# Mutating a minibinder against a bacterial Ig-like domain

A phenylalanine on a beta strand, offering its aromatic ring to the binder, was the most distinctive residue of this site. It belonged to our target, a bacterial Ig-like domain-containing protein from Actinomycetes.

The target sequence was: MSLAPSAAAADPSSTTVQATPSSATAGQLVTLEATVTCSSDPSGGLGVSFFDGSDLLATAPVSADGHSSLTTGFTATGTHTITAAYNGDDGCGASNDTTTVTVSQTPAPPADNPGCLLCGLIDVHYGNVHNEVNVNSNNGTRHHK

We began with this helical minibinder of 63 residues: SYIDKFSSALLNVAYKIYEEDGLEAAEDLVKKIADNFGYSEEEAEEFYLAFLEYAEAQEAAKS

Predicted structure:
């Protein structure tokens, strides 16, 4: 039994992937959105598999208009290389695209804040201290909210 | 050839991991992919062989 479409008979496809936002703090949700362009309907097969390096995040279906998405957070800081792998269907061949998400650590209180580090407002209002912790760690995924 | 039975997009991802992190990492990814799609034992073996064939072809295309 064949599990994949016949690439030799299928129309070529093109995939693009975008991350929104493309720069995030650890644990901030990022939407990965893949767009598959094909002259045939791209929605019949396995869909788009989203990878972070070697980590398979999820496989999401492709709509008839070529859209597939995944919303996820990242805990490891640095540059994440995201691959959207469109798996093809009977009418559309497979294709890939990559993008990056840059993840920074959650801001720490300024070292020279002479007031009460724990008494202030959450940093979102004036761009300094952020006391709320959203932890999504590769060593263990947890939400404490 | 087993390459034509499987998603070339998935084979390409496994090959990139092979290039970056070596064969053991790529084999682990091949197994994760097989589990994700619910391949039978036979299909998982065929997918692994497709990866090896794909990787050999990619290596031969380098100049």
């Amino acid at each position: 039994m064949s599990l994949a479409p016949s690439a030799a008979a299928a129309d070529p496809s093109s995939t693009t992937v975008q991350a929104t936002p493309s720069s995030a703090t650890a644990g901030q949700l990022v939407t990965l959105e893949a767009t598959v362009t094909c002259s045939s309907d791209p929605s019949g097969g396995l869909g788009v598999s989203f990878f972070d390096g070697s980590d398979l995040l999820a496989t999401a279906p492709v709509s008839a208009d070529g859209h597939s998405s995944l919303t996820t957070g990242f805990t490891a800081t640095g540059t994440h290389t995201i691959t959207a792998a469109y798996n093809g269907d009977d009418g559309c061949g497979a294709s890939n695209d990559t993008t990056t998400v840059t993840v920074s650590q959650t801001p720490a209180p300024p070292a020279d804040n002479p007031g009460c580090l724990l008494c202030g407002l959450i940093d979102v209002h004036y761009g300094n201290v952020h006391n709320e912790v959203n932890v999504n760690s590769n060593n263990g995924t947890r939400h404490h909210k | 050839s087993y390459i034509d039975k499987f998603s070339s997009a998935l084979l390409n991802v496994a090959y990139k991991i092979y290039e970056e992190d070596g064969l053991e990492a790529a084999e682990d990814l091949v197994k994760k992919i097989a589990d994700n799609f619910g391949y039978s034992e036979e299909e998982a073996e065929e997918f692994y062989l497709a990866f090896l064939e794909y990787a050999e072809a990619q290596e031969a295309a380098k100049s």

That phenylalanine was the target's F51, and the binder's first two helices lay against it. Each variant was made from the best design so far, which we will call the incumbent. All structures and binding changes came from a computer model's predictions, and none was measured.

1. The first mutation, D28K, reversed a charge in helix 2, where the aspartate had no lasting contact with the target. Carrying D28K, the binder was predicted to bind more strongly, and it became the incumbent. The lysine found no steady partner either, so the contacts did not explain the gain.

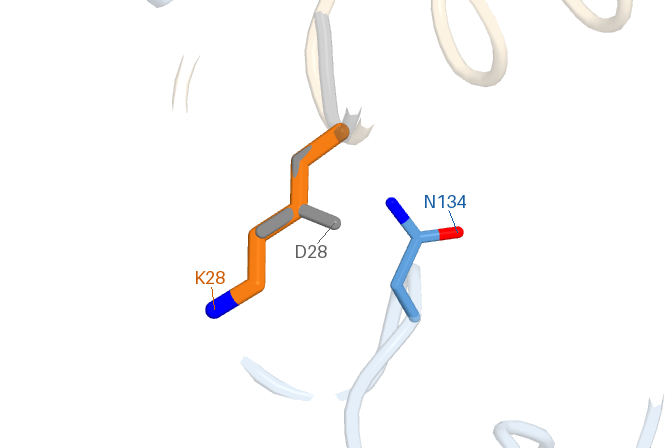
D28K is shown near target N134, with the old binder laid onto the new pose, the old side chain gray, the new one orange and the target residue blue. Dashes in these pictures mark polar contacts in a single prediction; the text counts only contacts that most of the models share.

2. I33L changed a helix 2 isoleucine that rested on the target's F51. In this variant, the modelled interaction was greatly weakened, and I33 stayed. The model could not place the binder reliably. Since the two side chains are isomers, the fit probably depended on where the chain branched.

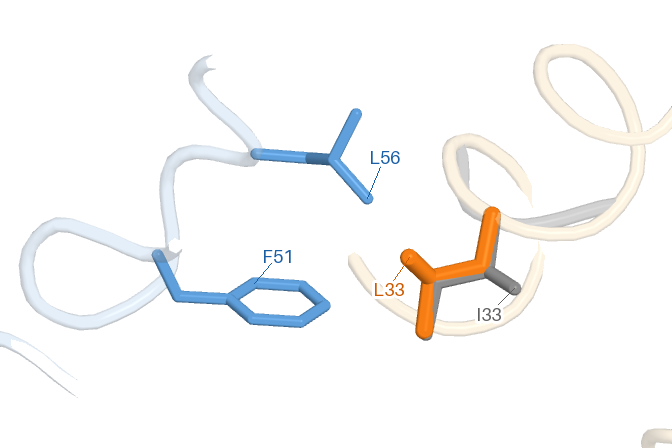
I33L is shown with target F51 and L56, the variant laid onto the earlier pose.

3. S7L and K28T came together. The binder's S7, in the loop before helix 1, lay against the target's N87 and hydrogen-bonded to it, while K28 had no regular partner. The pair appeared to impair predicted binding severely and was dropped. No dependable pose emerged. Losing the serine hydroxyl was a plausible cause, but neither mutation was tested alone.

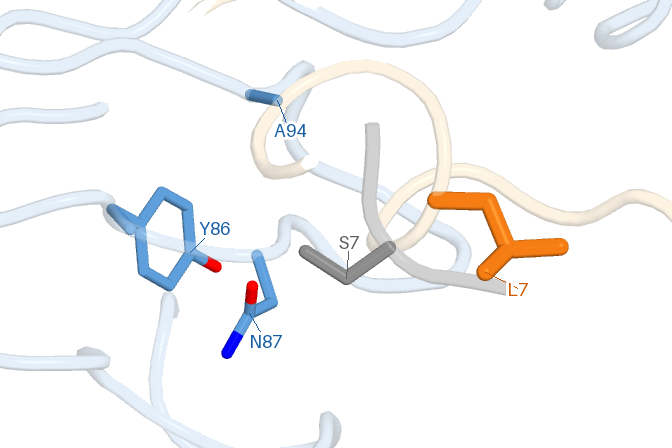
S7L is shown with target Y86, N87 and A94.

4. L10Y replaced a helix 1 leucine nestled against the target's F51 and N87. Per the model, it probably impaired recognition badly, so the leucine remained. The binder's placement became uncertain, perhaps because a rigid ring with a polar tip needed more room than the site allowed.

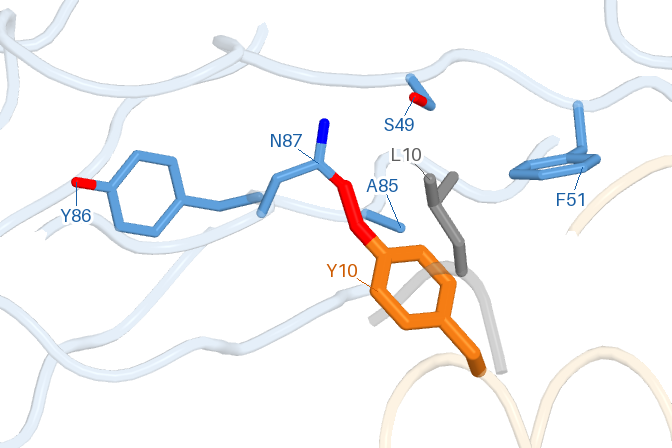
L10Y is shown with target S49, F51, A85, Y86 and N87.

5. One turn along helix 1, V13L enlarged a valine that touched the target's F51 and T83. It was predicted to render the binder far less sticky and was set aside. There was no trustworthy pose to inspect, but the longer side chain may have held the helix off the strands.

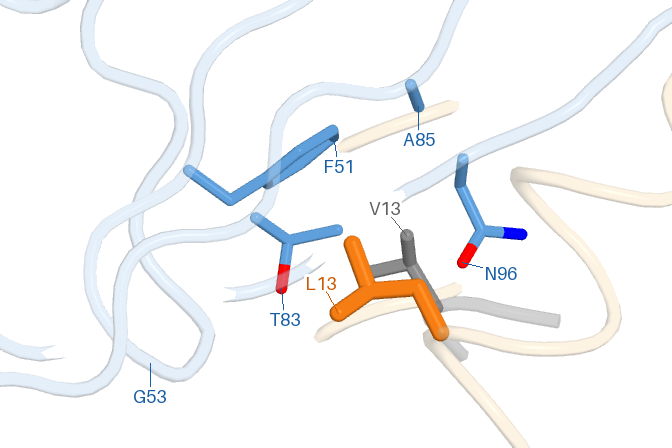
V13L is shown with target F51, G53, T83, A85 and N96.

6. V13I altered the same valine on the target's F51 and T83, this time preserving its branch near the backbone. Carrying V13I, the design was computed to be a much weaker binder, and V13 stayed. Again the pose was unresolved. With both larger residues disfavored, size seemed to matter here more than branching.

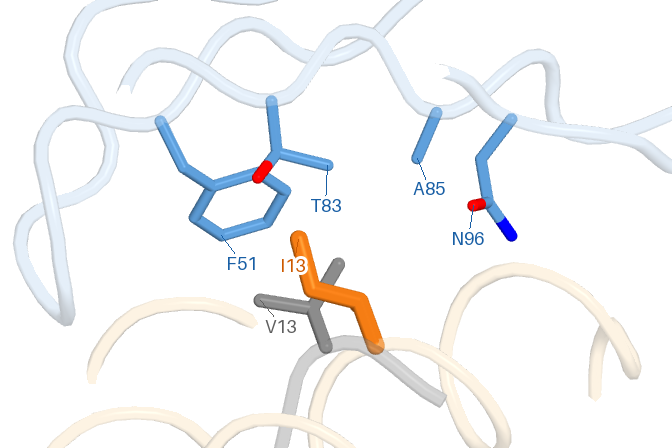
V13I is shown with target F51, T83, A85 and N96.

7. K16M in helix 1 and E42K in helix 3 replaced two residues with no consistent target contact. In this variant, the predicted interaction was strengthened, and both mutations joined the incumbent. M16 now leaned on the target's T83, while K42 stayed clear of the interface. That added packing may have helped, although the credit could not be assigned to either mutation.

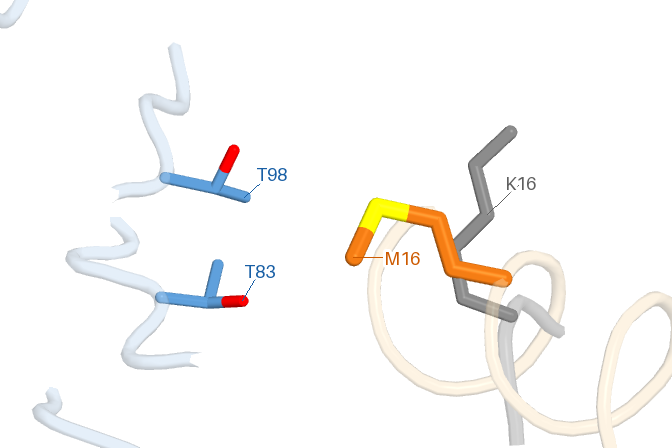
K16M is shown with target T83 and T98.

8. N36H changed a helix 2 asparagine that, in the incumbent, lay against the target's L56. It appeared to improve modelled binding greatly and was carried forward. The histidine spread across the target's L56, A58 and T59 and hydrogen-bonded to T59, while the binder's I33 also reached L56. The imidazole ring probably suited this partly polar patch by offering both a flat packing surface and hydrogen-bonding nitrogens.

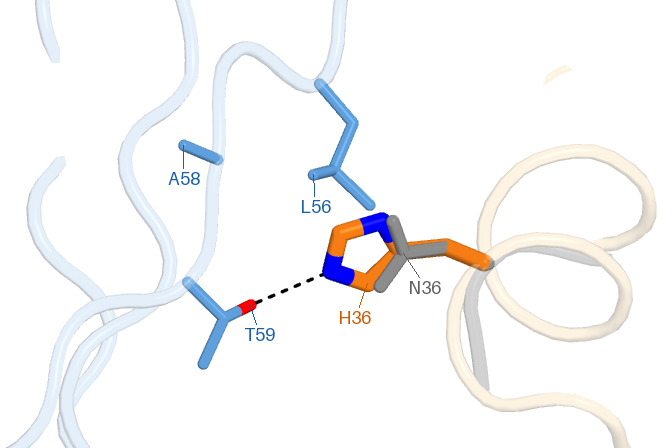
N36H is shown with target L56, A58 and T59.

9. S8D put a negative charge early in helix 1, where the serine only grazed the target's A94. Per the model, it probably impaired recognition, and it was not kept. The aspartate brushed A94 just as lightly, so the contacts offered no clear explanation.

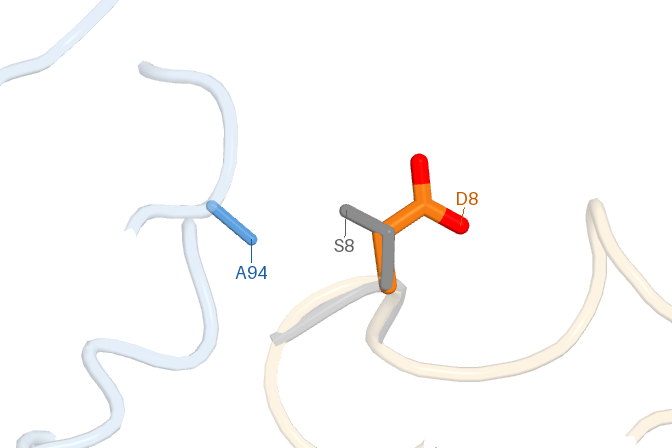
S8D is shown with target A94.

10. A9R replaced a helix 1 alanine that sat on the target's A85 and made a backbone hydrogen bond to its N96. The mutation rendered the binder much less sticky in the prediction, and A9 remained. The model settled on no reliable arrangement. A space suited to a methyl group probably could not accommodate arginine.

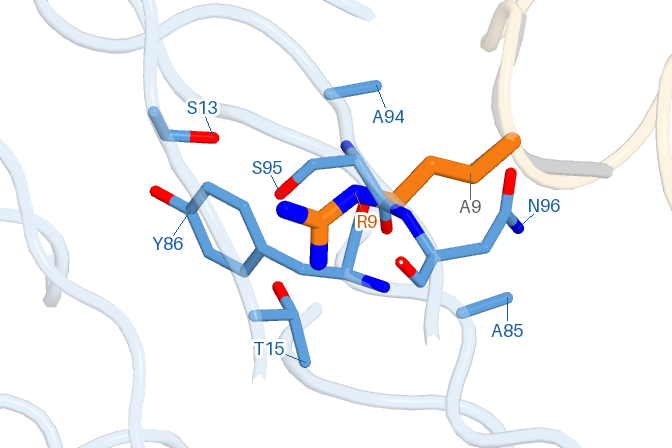
A9R is shown with target A85, A94, S95 and N96, the variant laid onto the earlier pose.

11. L10I returned to the leucine on the target's F51 and N87. Carrying L10I, the binder was expected to bind more weakly, so the incumbent stood. Isoleucine kept both partners, and the binder's A9 gained contact with the target's S95. However, hydrogen bonds from binder N12 to target N96 and from binder K32 to the backbone of target S54 disappeared, as did the packing of binder F37 on target T59. The altered branching may have nudged the whole binder out of position.

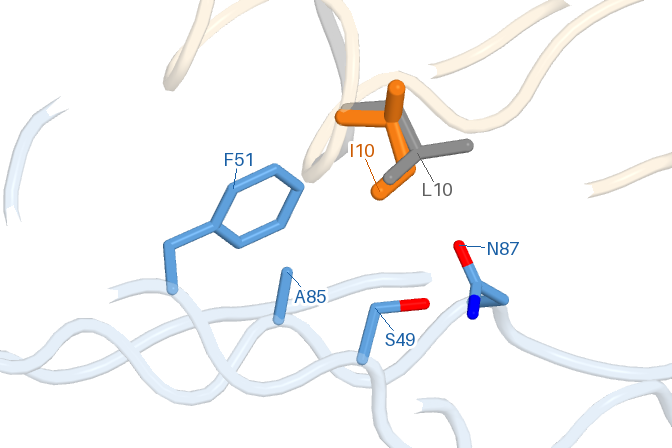
L10I is shown with target S49, F51, A85 and N87.

12. K32E and F37W both fell in helix 2. The lysine had hydrogen-bonded to the backbone of the target's S54, and the phenylalanine had rested on the target's L46 and T59. In this variant, the computed interaction was sharply weakened, and both were discarded. No convincing pose remained. Glutamate cannot donate the lysine's hydrogen bond, and tryptophan may have been too bulky, so either or both could have been responsible.

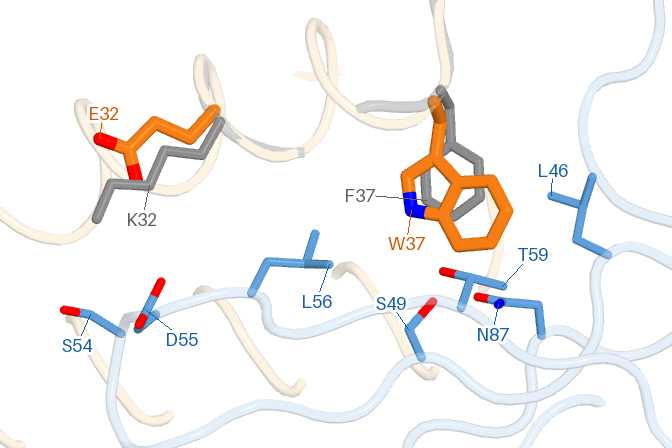
F37W and K32E are shown with target L46, S54, D55 and T59, the variant laid onto the earlier pose.

13. L29F introduced a ring at a helix 2 leucine that touched the target's F51 and S54. It appeared to impair predicted binding greatly, and L29 stayed. The phenylalanine kept those neighbors, and the binder's K32 gained a salt bridge with the target's D55. Yet binder I33 lost target L56, and binder H36 lost target A58. The extra bulk may have shifted helix 2, at a cost the salt bridge did not repay.

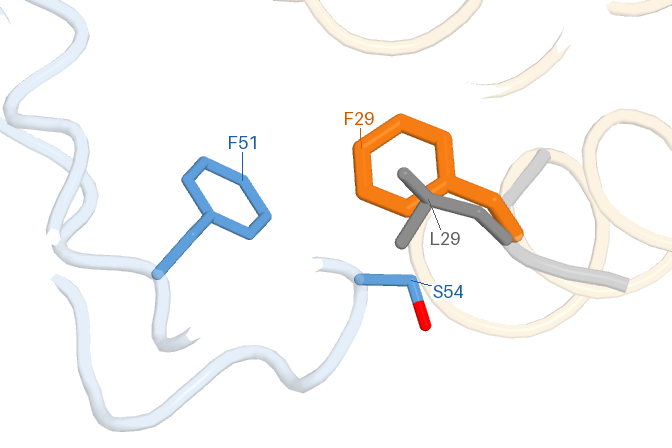
L29F is shown with target F51 and S54.

14. A9M placed a flexible, uncharged side chain at the alanine that met the target's A85 and N96. Per the model, recognition probably suffered heavily, and the mutation was dropped. As with arginine, the binder had no well-defined placement, which suggested that bulk could do the damage without any charge.

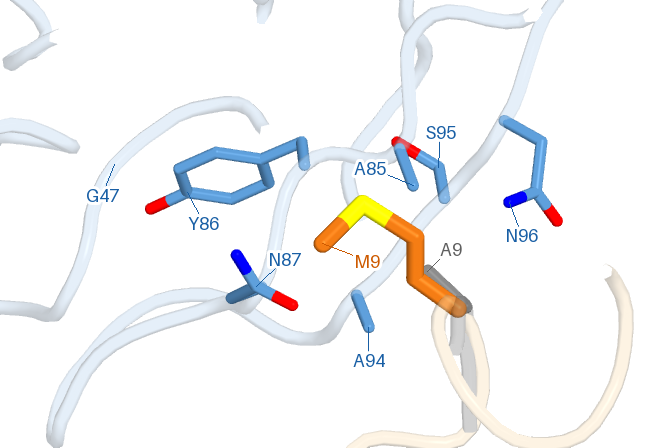
A9M is shown with target A85, N87, A94 and N96, the variant laid onto the earlier pose.

15. A9K put lysine at that same alanine beside the target's A85 and N96. It was predicted to leave the binder far less sticky, and alanine was retained. The pose was once more uncertain. Arginine, methionine and lysine all pointed to the same inference, that helix 1 ran too close to the target here for a long side chain.

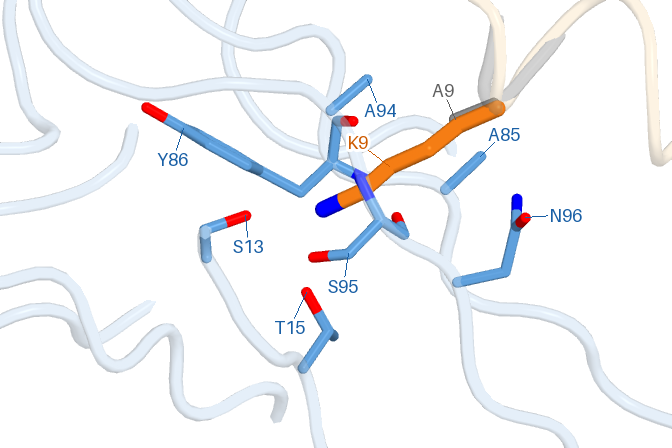
A9K is shown with target A85, A94, S95 and N96, the variant laid onto the earlier pose.

16. M16R changed the helix 1 methionine, which by now only skimmed the target's T83 and T98. Carrying M16R, the binder was predicted to bind about as well as the incumbent, which kept its place. Arginine hydrogen-bonded to the target's T83, while binder L29 lost contact with target S54. This position seemed to accept either a polar or a nonpolar contact, so the earlier gain was probably not just a matter of removing lysine's charge.

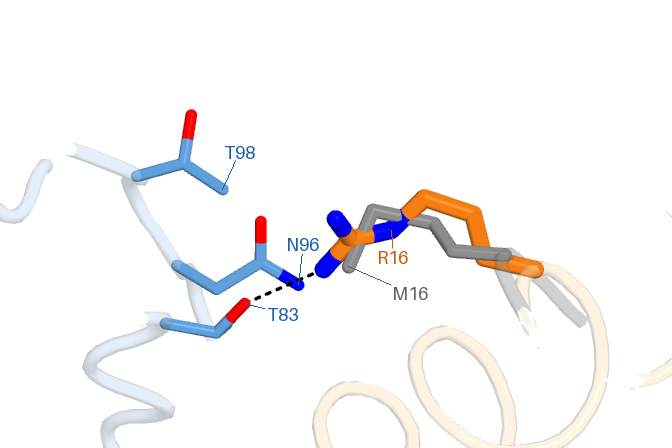
M16R is shown with target T83, N96 and T98.

17. L10M and Y39Q changed the leucine on the target's F51 and N87, along with a loop tyrosine that had no stable target contact. In this variant, the modelled interaction was much weakened, and neither was kept. M10 touched the target's L3, S49 and F51 but left N87, and Q39 grazed the target's M1 and L3. The binder's S7 traded its original hold on target N87 for hydrogen bonds to the backbones of target L3 and N87, and binder F37 left target T59 and met L3. Contacts near the target's N-terminus seemed a poor exchange for those lost, though the two mutations' effects could not be separated.

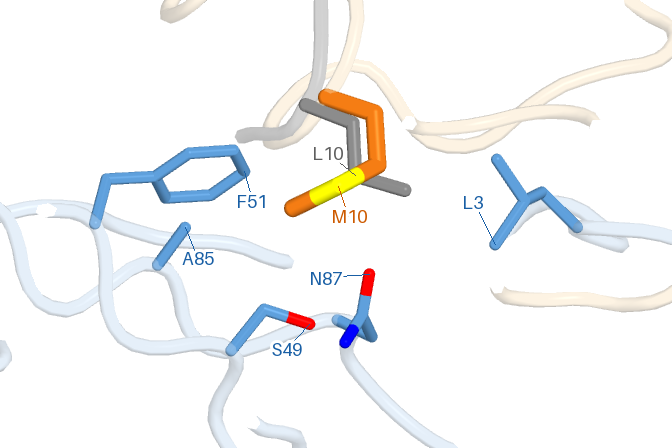
L10M is shown with target L3, S49, F51, A85 and N87.

The best design overall was therefore variant 8, carrying K16M, D28K, N36H and E42K. It was predicted to bind far better than the starting design, with a confidently modelled interface.

Its sequence was: SYIDKFSSALLNVAYMIYEEDGLEAAEKLVKKIADHFGYSEKEAEEFYLAFLEYAEAQEAAKS

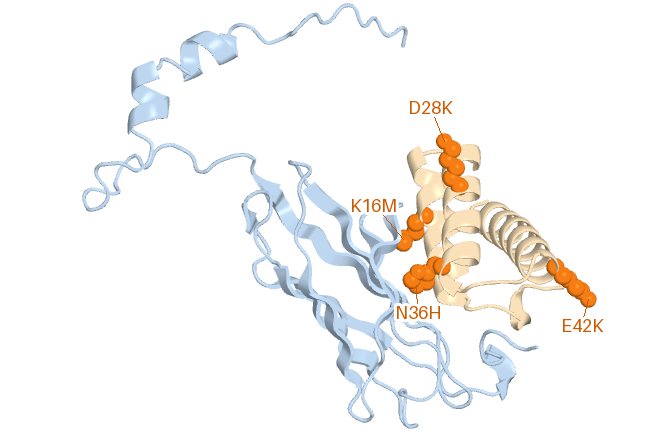
The whole final complex is shown with the target pale blue, the binder pale orange and the side chains that differ from the start as orange spheres.

So what did this target want from a binder? The predictions favored a closely fitted aliphatic cluster around the target's F51, made of the binder's L10, V13, L29 and I33, together with a small alanine at binder position 9 against the target's A85. The clearest gain came from histidine at binder position 36, which combined packing on the target's L56, A58 and T59 with a hydrogen bond.

Around that core, the favored design kept hydrogen bonds from binder S7, N12 and K32 to target N87, N96 and the S54 backbone, respectively, and packed binder F37 on target L46 and T59, although none of these binder residues was varied alone. Binder position 16 accepted methionine or arginine. The predictions argued against long side chains at binder position 9, aspartate at 8, aromatic rings at 10 and 29, and enlarging the valine at 13. Next to the target's F51, even swapping leucine and isoleucine at binder position 10 or 33 was expected to weaken binding.